Designing a nanobody against an Avibacterium YbjN domain-containing protein

The target is a YbjN domain-containing protein from Avibacterium, or possibly one domain of it.

Target sequence: MSNQYTAIELKETLLDQGYREVYIFNEDLVVVKAYGRTYLLGLYPDGDIQILYMLKENSPFSLSKINELNSDYRNASFFTGKDDENTLIVQFTITGLGEKLTPRKVVEGLERADAILRSVDFDDLLD

Starting nanobody, numbered sequentially along the chain: QVQLQESGGGLVQAGGSLRLSCAASGNINIALYAGWYRQAPGKEREFVAAILWNGKTYYADSVKGRFTISRDNAKNTVYLQMNSLKPEDTAVYYCASEFYDYWGQGTQVTVSS

Predicted complex (target, then binder):
């Protein structure tokens, strides 16, 4: 029995938990629109779920400020897009540590991602 | 004001090629996701191709090997190179960004036999 959610299973889980806009992009990728944002949820064979958020600005992000920001969070990584310094990418990983993630842990991961993003002053990160 | 603008459609003979472009206004994030969809008369809109932030590309089986999606982040533009066109490729082609939050008006592609 695999620890990995299927995309269909994850969508059903999130709908059951009260999310209203959950879309399957493909077998490994589910899109969740919640908390005023679009999140991309990647499904991994070991059962981990990676949450991705992206923000585009009209000015480049400061790499030194992003580096400092990364030191403040144990469960988030911040970086610019490939060849696109105007785009900030934020990654969060929900790790089951060898066990399948429960629906509660999936929801808590999304809630923590939202909480972290609300705590960041994105304008302060611009050059 | 148009936020995503497709261009490059037209009438082409079977076996021919077209290159579609989709220019996004500067605040639209094609770097996360950019996709092409198409809709033939009387049919539902169907997926054609997509490119993700990490550069990975995806294609519908019906176009794999004939169509190529690419992106120029500096120009905030995504492209669809369509080769070996067939009459069944006739449709209005739409670009989409930010996982379906933004859609263009569409550009008509007509492939004659």
């Amino acid at each position: 029995m695999s620890n990995q959610y299927t995309a269909i299973e994850l969508k059903e889980t999130l709908l059951d938990q009260g999310y209203r806009e959950v879309y399957i992009f493909n077998e490994d990728l589910v899109v969740v629109k919640a908390y005023g944002r679009t999140y991309l949820l990647g499904l991994y064979p070991d059962g981990d779920i990676q949450i991705l958020y992206m923000l585009k600005e009209n000015s480049p992000f400061s790499l030194s400020k992003i580096n400092e920001l990364n030191s403040d969070y144990r469960n988030a990584s911040f970086f610019t897009g490939k060849d696109d310094e105007n785009t900030l990418i934020v990654q969060f990983t929900i790790t089951g540590l060898g066990e399948k993630l429960t629906p509660r842990k999936v929801v808590e991961g999304l809630e923590r991602a939202d909480a972290i993003l609300r705590s960041v002053d994105f304008d302060d990160l611009l050059d | 004001q148009v936020q995503l603008q497709e261009s490059g459609g037209g009438l082409v003979q079977a076996g021919g090629s077209l290159r579609l472009s989709c220019a996004a206004s500067g605040n639209i994030n094609i770097a996360l996701y950019a996709g092409w969809y198409r809709q033939a008369p009387g049919k539902e809109r169907e997926f054609v191709a997509a490119i993700l932030w990490n550069g990975k590309t995806y294609y519908a089986d019906s176009v794999k090997g004939r169509f190529t999606i690419s992106r120029d982040n500096a120009k905030n533009t995504v492209y669809l190179q369509m080769n070996s066109l067939k009459p069944e490729d006739t449709a209005v082609y739409y670009c989409a960004s930010e996982f379906y939050d933004y859609w263009g008006q569409g550009t008509q592609v007509t492939v004659s036999s």

Every structure and every verdict on binding here comes from a computed prediction, and none from a measurement.

1. We begin with the starting nanobody as our baseline and make G26R/N29L/E98N, which is expected to reduce affinity. In the baseline, N29 of CDR1 rests against target K56, while G26 and the CDR3 residue E98 sit at the fringe, near target K56 and K33 respectively. The mutant has no reliable bound structure to inspect. Adding a positive charge and removing a negative one beside lysines could be unfavorable, but we cannot separate the edits.

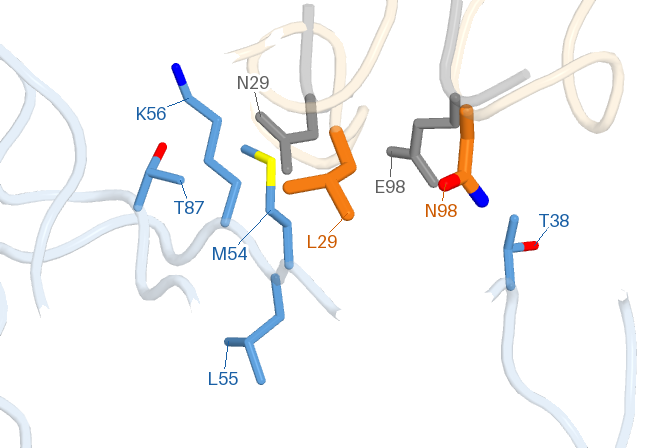
N29L and E98N with target T38, M54 and K56, with old side chains in gray, new ones in orange and target residues in blue. These views use one predicted model apiece and draw its polar contacts as dashes; only those that persist from model to model count as bonds in the text.

2. The next mutant, A50S/L52F/F99Y, is predicted to be deleterious. In CDR2, A50 lies against target F25, and the binder's L52 just grazes target L29. In CDR3, F99 nestles among target F25, V31 and L40 and makes a backbone hydrogen bond to K33. Two of the edits bring hydroxyl groups to this greasy surface, which may be costly, though the model cannot place the mutant well enough to tell. We keep the starting design.

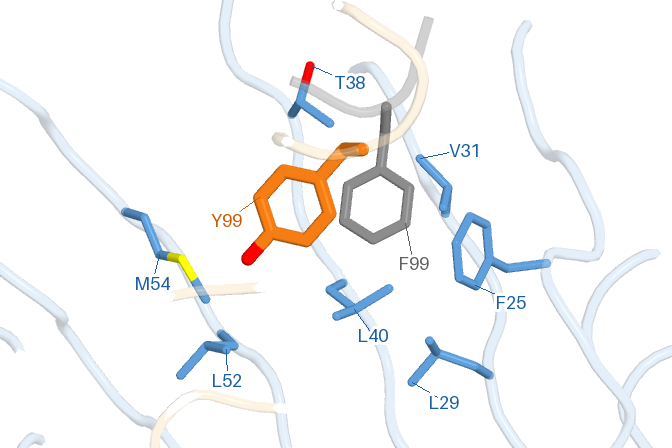
F99Y with target residues including F25, V31 and L40.

3. Now a single edit in CDR3, Y100W, which is expected to enhance affinity. The tyrosine only skims target Y23, F25 and K33, whereas tryptophan settles against both Y23 and F25. Its larger ring system plausibly reaches aromatic surface that tyrosine leaves uncovered. With nothing else changed, the gain belongs to this edit, and the mutant becomes our baseline.

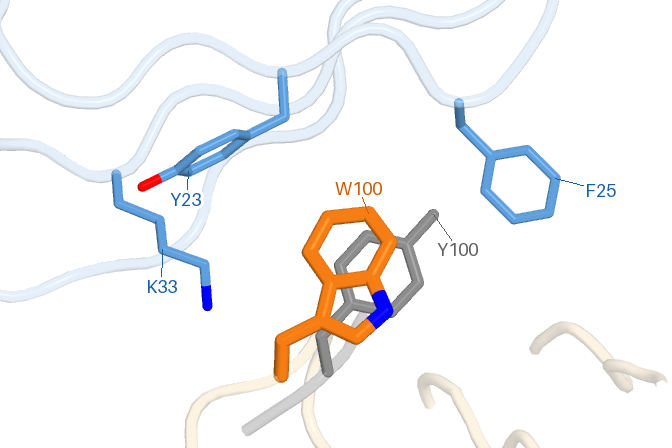
Y100W with target Y23, F25 and K33.

4. For G26Y/F99H, the prediction is a large loss of affinity. The binder's G26 has only a glancing contact with target N58, but F99 sits in the middle of the patch formed by target F25, V31 and L40. Histidine is smaller and more polar, so it probably suits that patch poorly. Replacing a glycine could also disturb CDR1, and no dependable complex emerges to distinguish these explanations. The baseline stands.

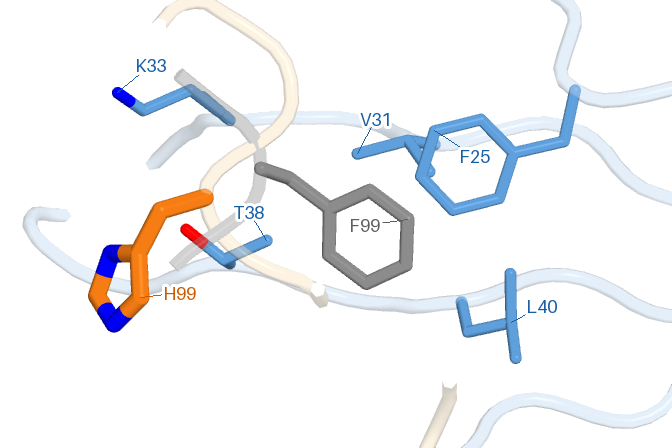
F99H with target F25, V31, K33, T38 and L40.

5. G26N/Y58N/E98Y changes all three CDRs and is predicted to be strongly deleterious. In the baseline, the binder's Y58 leans on target F25, E98 makes a backbone hydrogen bond to target K33, and G26 remains peripheral. The mutant gives up a ring next to F25 and an acid next to a lysine. Either could matter, but its binding mode is too uncertain to say, and we carry none of this forward.

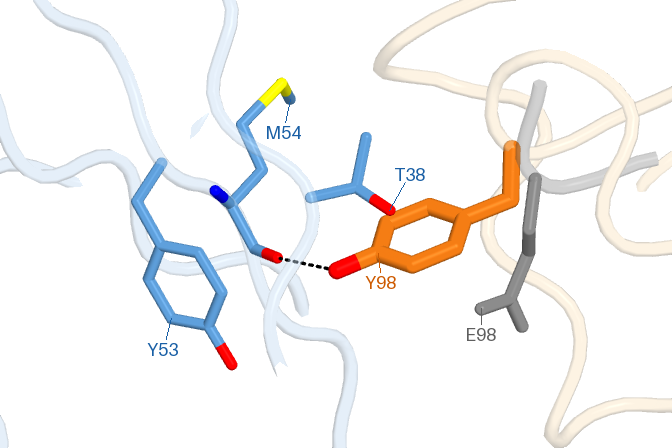
E98Y with target T38, Y53 and M54.

6. With Y33F/F99P/D101K, we expect affinity to fall sharply. The binder's Y33, in CDR1, contacts target F25, and D101, in CDR3, forms a salt bridge with target K33. Lysine at 101 would put like charges together, while proline at 99 removes the aromatic ring and constrains the backbone. Y33F is chemically the mildest edit, but without a trustworthy structure we cannot judge it in this company. The baseline is unchanged.

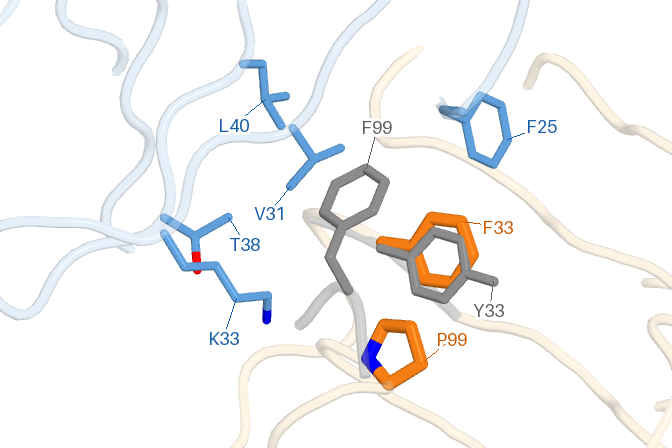
F99P and Y33F, with the mutant laid onto the earlier design's pose, near target F25, V31, K33 and L40.

7. I28T, alone in CDR1, is predicted to be neutral. Isoleucine has no consistent contact with the target, and threonine merely brushes target K56. Swapping a hydrophobic branched side chain for a polar one seems to matter little at this edge of the interface, so the baseline keeps I28.

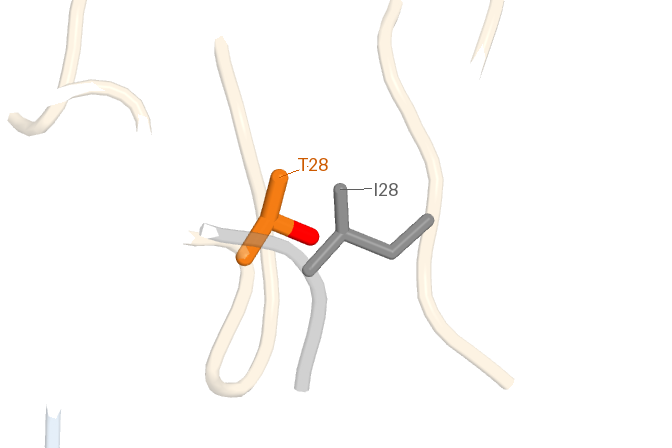
I28T, with no target residue close enough to be drawn.

8. Y33F/F99W is expected to enhance affinity greatly. The binder's F33 keeps the contact that tyrosine made with target F25. W99 preserves the contacts with target F25, V31 and L40, along with the backbone hydrogen bond to K33, and extends to L29 and T38. Its neighbor W100 now reaches target V31 as well. Fuller coverage of the hydrophobic patch by tryptophan is the natural explanation, although losing the hydroxyl at 33 may contribute. Both edits enter the baseline.

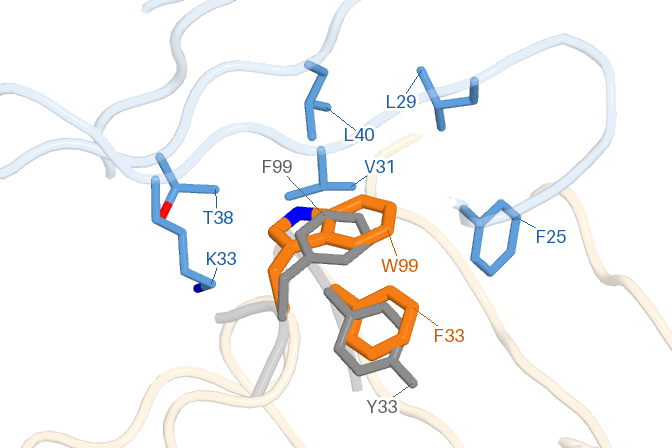
F99W and Y33F with target F25, L29, V31, K33, T38 and L40.

9. Next comes F33L/W53V/W100F, which is predicted to reduce affinity. The binder's L33 still touches target F25 and adds L40. In CDR2, W53 covered target L40, L52 and M54, whereas valine meets M54 and I89. F100 holds target Y23 and F25 but lets go of V31. The whole nanobody shifts, so that its L52, Y58 and W99 all leave target F25. New contacts appear, from binder L32 to target T38 and Y53 and from binder Y37 to the backbone of F25, but they apparently do not compensate. We stay with the larger side chains.

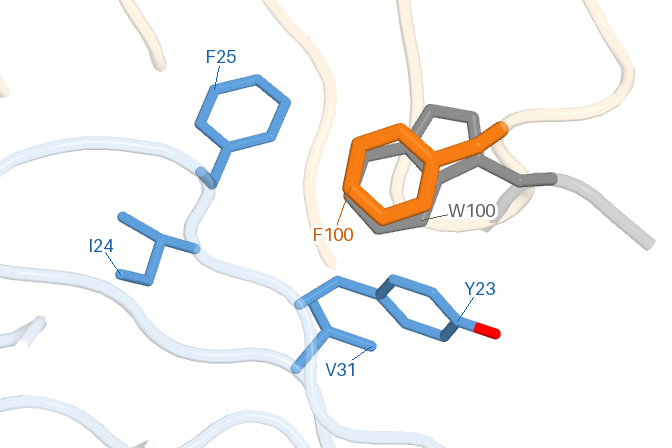
W100F with target Y23, I24, F25 and V31.

10. The single edit D101I is predicted to be highly deleterious. The baseline's aspartate pairs with target K33, and isoleucine can offer that lysine neither a charge nor a side-chain hydrogen bond. The model no longer finds a convincing complex. This isolates position 101 and suggests that the salt bridge is an important anchor, consistent with the charge reversal in mutant 6. D101 stays.

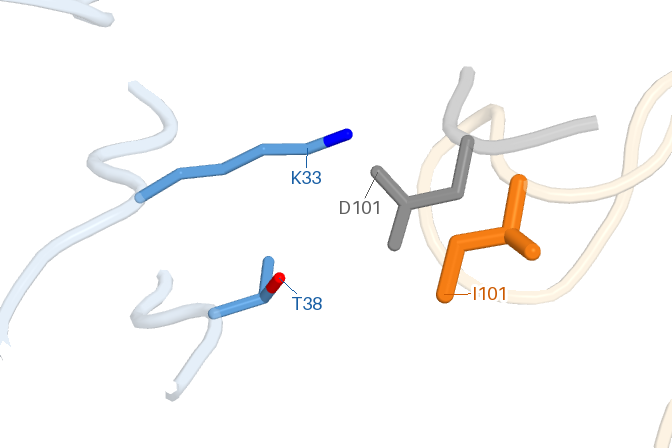
D101I with target K33 and T38.

11. W99Y, also on its own, is expected to reduce affinity substantially. Tyrosine retains target V31, T38 and L40 and the backbone hydrogen bond to K33, but it loses F25 and L29. So being aromatic is not enough at this position. The breadth of tryptophan seems to be what spans the patch, and tyrosine's hydroxyl may be an added liability. We keep W99.

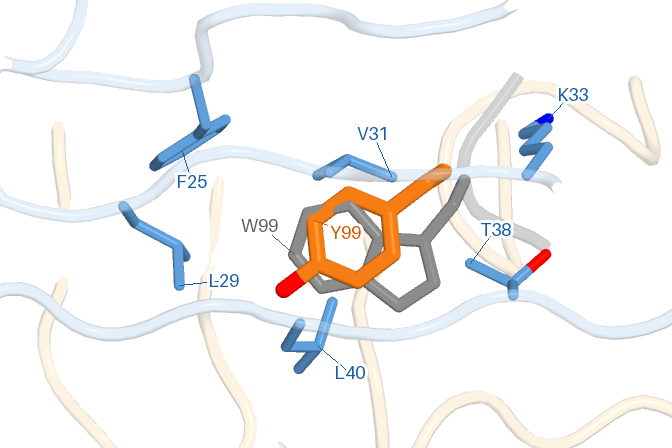
W99Y with target F25, L29, V31, K33, T38 and L40.

12. L32I/N54D/E98D is predicted to be beneficial. At binder position 32, in CDR1, isoleucine meets target M54 just as leucine did. Position 54, in CDR2, has no lasting contact before or after, and the acid at 98 stays in marginal contact with target K33. The contacts therefore do not explain the gain, and we cannot assign it to one edit. All three pass into the baseline.

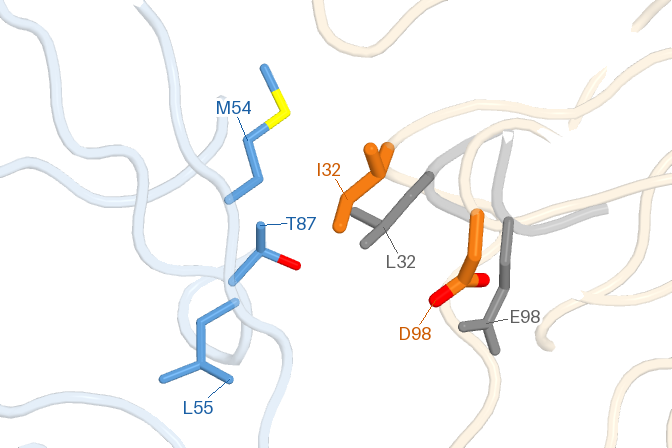
L32I and E98D with target M54, L55 and T87.

13. Within CDR1, N27D/I28T/I32F is expected to enhance affinity. Where isoleucine at 32 reached only target M54, phenylalanine also lies across T38, L40 and L52. T28 forms a backbone hydrogen bond to target K56, and D27 loses the faint contact that asparagine had with target N58. Over in CDR3, D98 gains a backbone hydrogen bond to target K33. The ring filling out a hydrophobic surface is an attractive explanation, especially since I28T was neutral earlier, but it is not tested alone. This mutant is the new baseline.

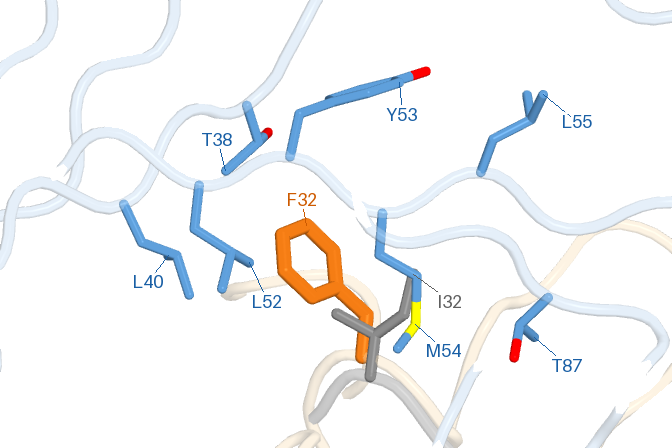
I32F with target residues including T38, L40, L52 and M54.

14. For G26S/T28S/D54Y, the predicted effect is deleterious. The binder's S26 loses glycine's light touch on target K56, and S28 stays near that lysine but without the backbone hydrogen bond. Tyrosine at 54 finds no steady partner, just as aspartate found none. A loosened hold of CDR1 on K56 may account for the loss, though removing a negative charge could also play a part. We retain the baseline.

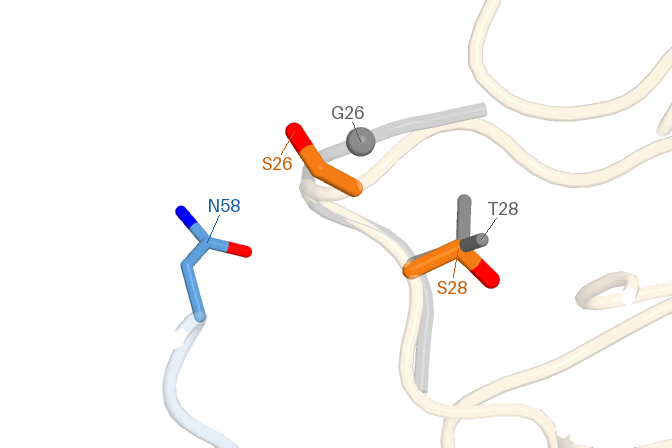
G26S and T28S with target N58.

15. F32T/W100S is expected to lower affinity severely. In the baseline, F32 covers target T38, L40, L52 and M54, while W100 covers Y23, F25 and V31. Small polar side chains would leave both surfaces largely bare, and no credible bound arrangement is found. That fits the earlier gains with large rings at these positions, without telling us which loss costs more. Both aromatics stay.

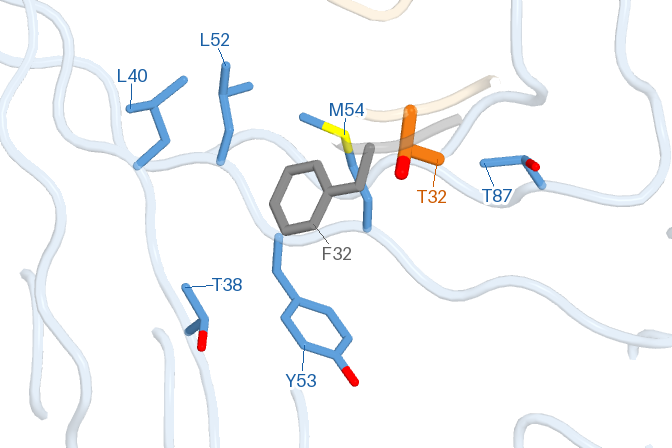
F32T with target residues including T38, L40, L52 and M54.

16. F32L/A50P/Y58H is predicted to be strongly deleterious. The binder's L32 falls back to target M54 alone, giving up T38, L40 and L52. P50 and H58 both still touch target F25, but the nanobody shifts: its A31 picks up target K56, and W99 loses target L29. Leucine at 32 was tolerated in earlier baselines, so the CDR2 edits may well share the responsibility, perhaps by changing how the binder sits on F25. None of these edits is kept.

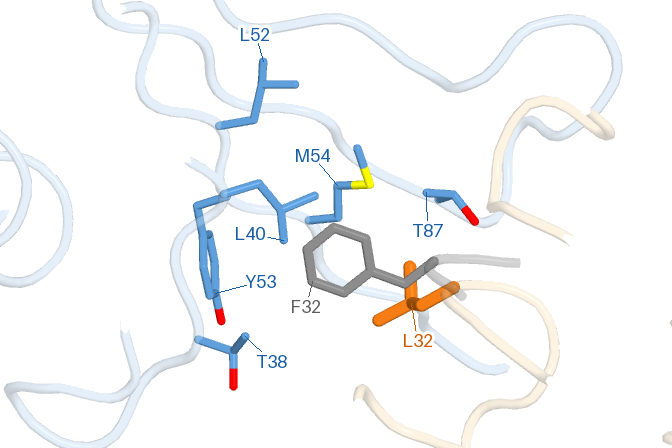
F32L with target residues including T38, L40, L52 and M54.

The best design overall is mutant 13, which carries N27D/I28T/L32F/Y33F/N54D/E98D/F99W/Y100W relative to the start. Its interface is modelled with confidence, and its predicted binding is far better than that of the starting nanobody.

Final sequence: QVQLQESGGGLVQAGGSLRLSCAASGDTNIAFFAGWYRQAPGKEREFVAAILWDGKTYYADSVKGRFTISRDNAKNTVYLQMNSLKPEDTAVYYCASDWWDYWGQGTQVTVSS

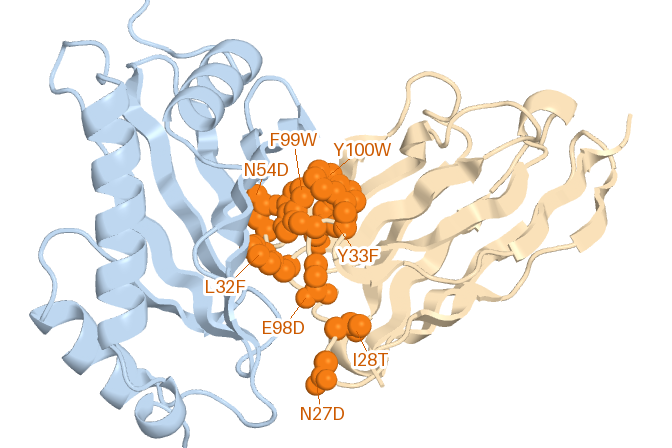
The whole final complex, with the target in pale blue, the binder in pale orange and the side chains that differ from the start as orange spheres.

So what does this target want? The predictions favor broad aromatic coverage of the hydrophobic face of its strands. Tryptophan at binder position 99 spans target F25, L29, V31, T38 and L40, and tryptophan at 100 covers Y23, F25 and V31. Each has support from a single-edit comparison with tyrosine. The binder's F32 and W53 cover the adjoining surface around target L52 and M54, while its F33, A50, L52 and Y58 gather around target F25. The evidence for those choices is less direct, because they change only in combinations.

The predictions also favor polar partners for the target's lysines. Above all, that means an acid at binder position 101 to pair with target K33, supported by backbone hydrogen bonds from positions 98 and 99. At target K56, the binder's T28 adds a backbone hydrogen bond and N29 rests alongside. What they disfavor is losing the charge at 101, or putting smaller or more polar side chains in place of the large rings. Every mutant that replaces binder G26 is also predicted to bind less well, although that edit never appears alone.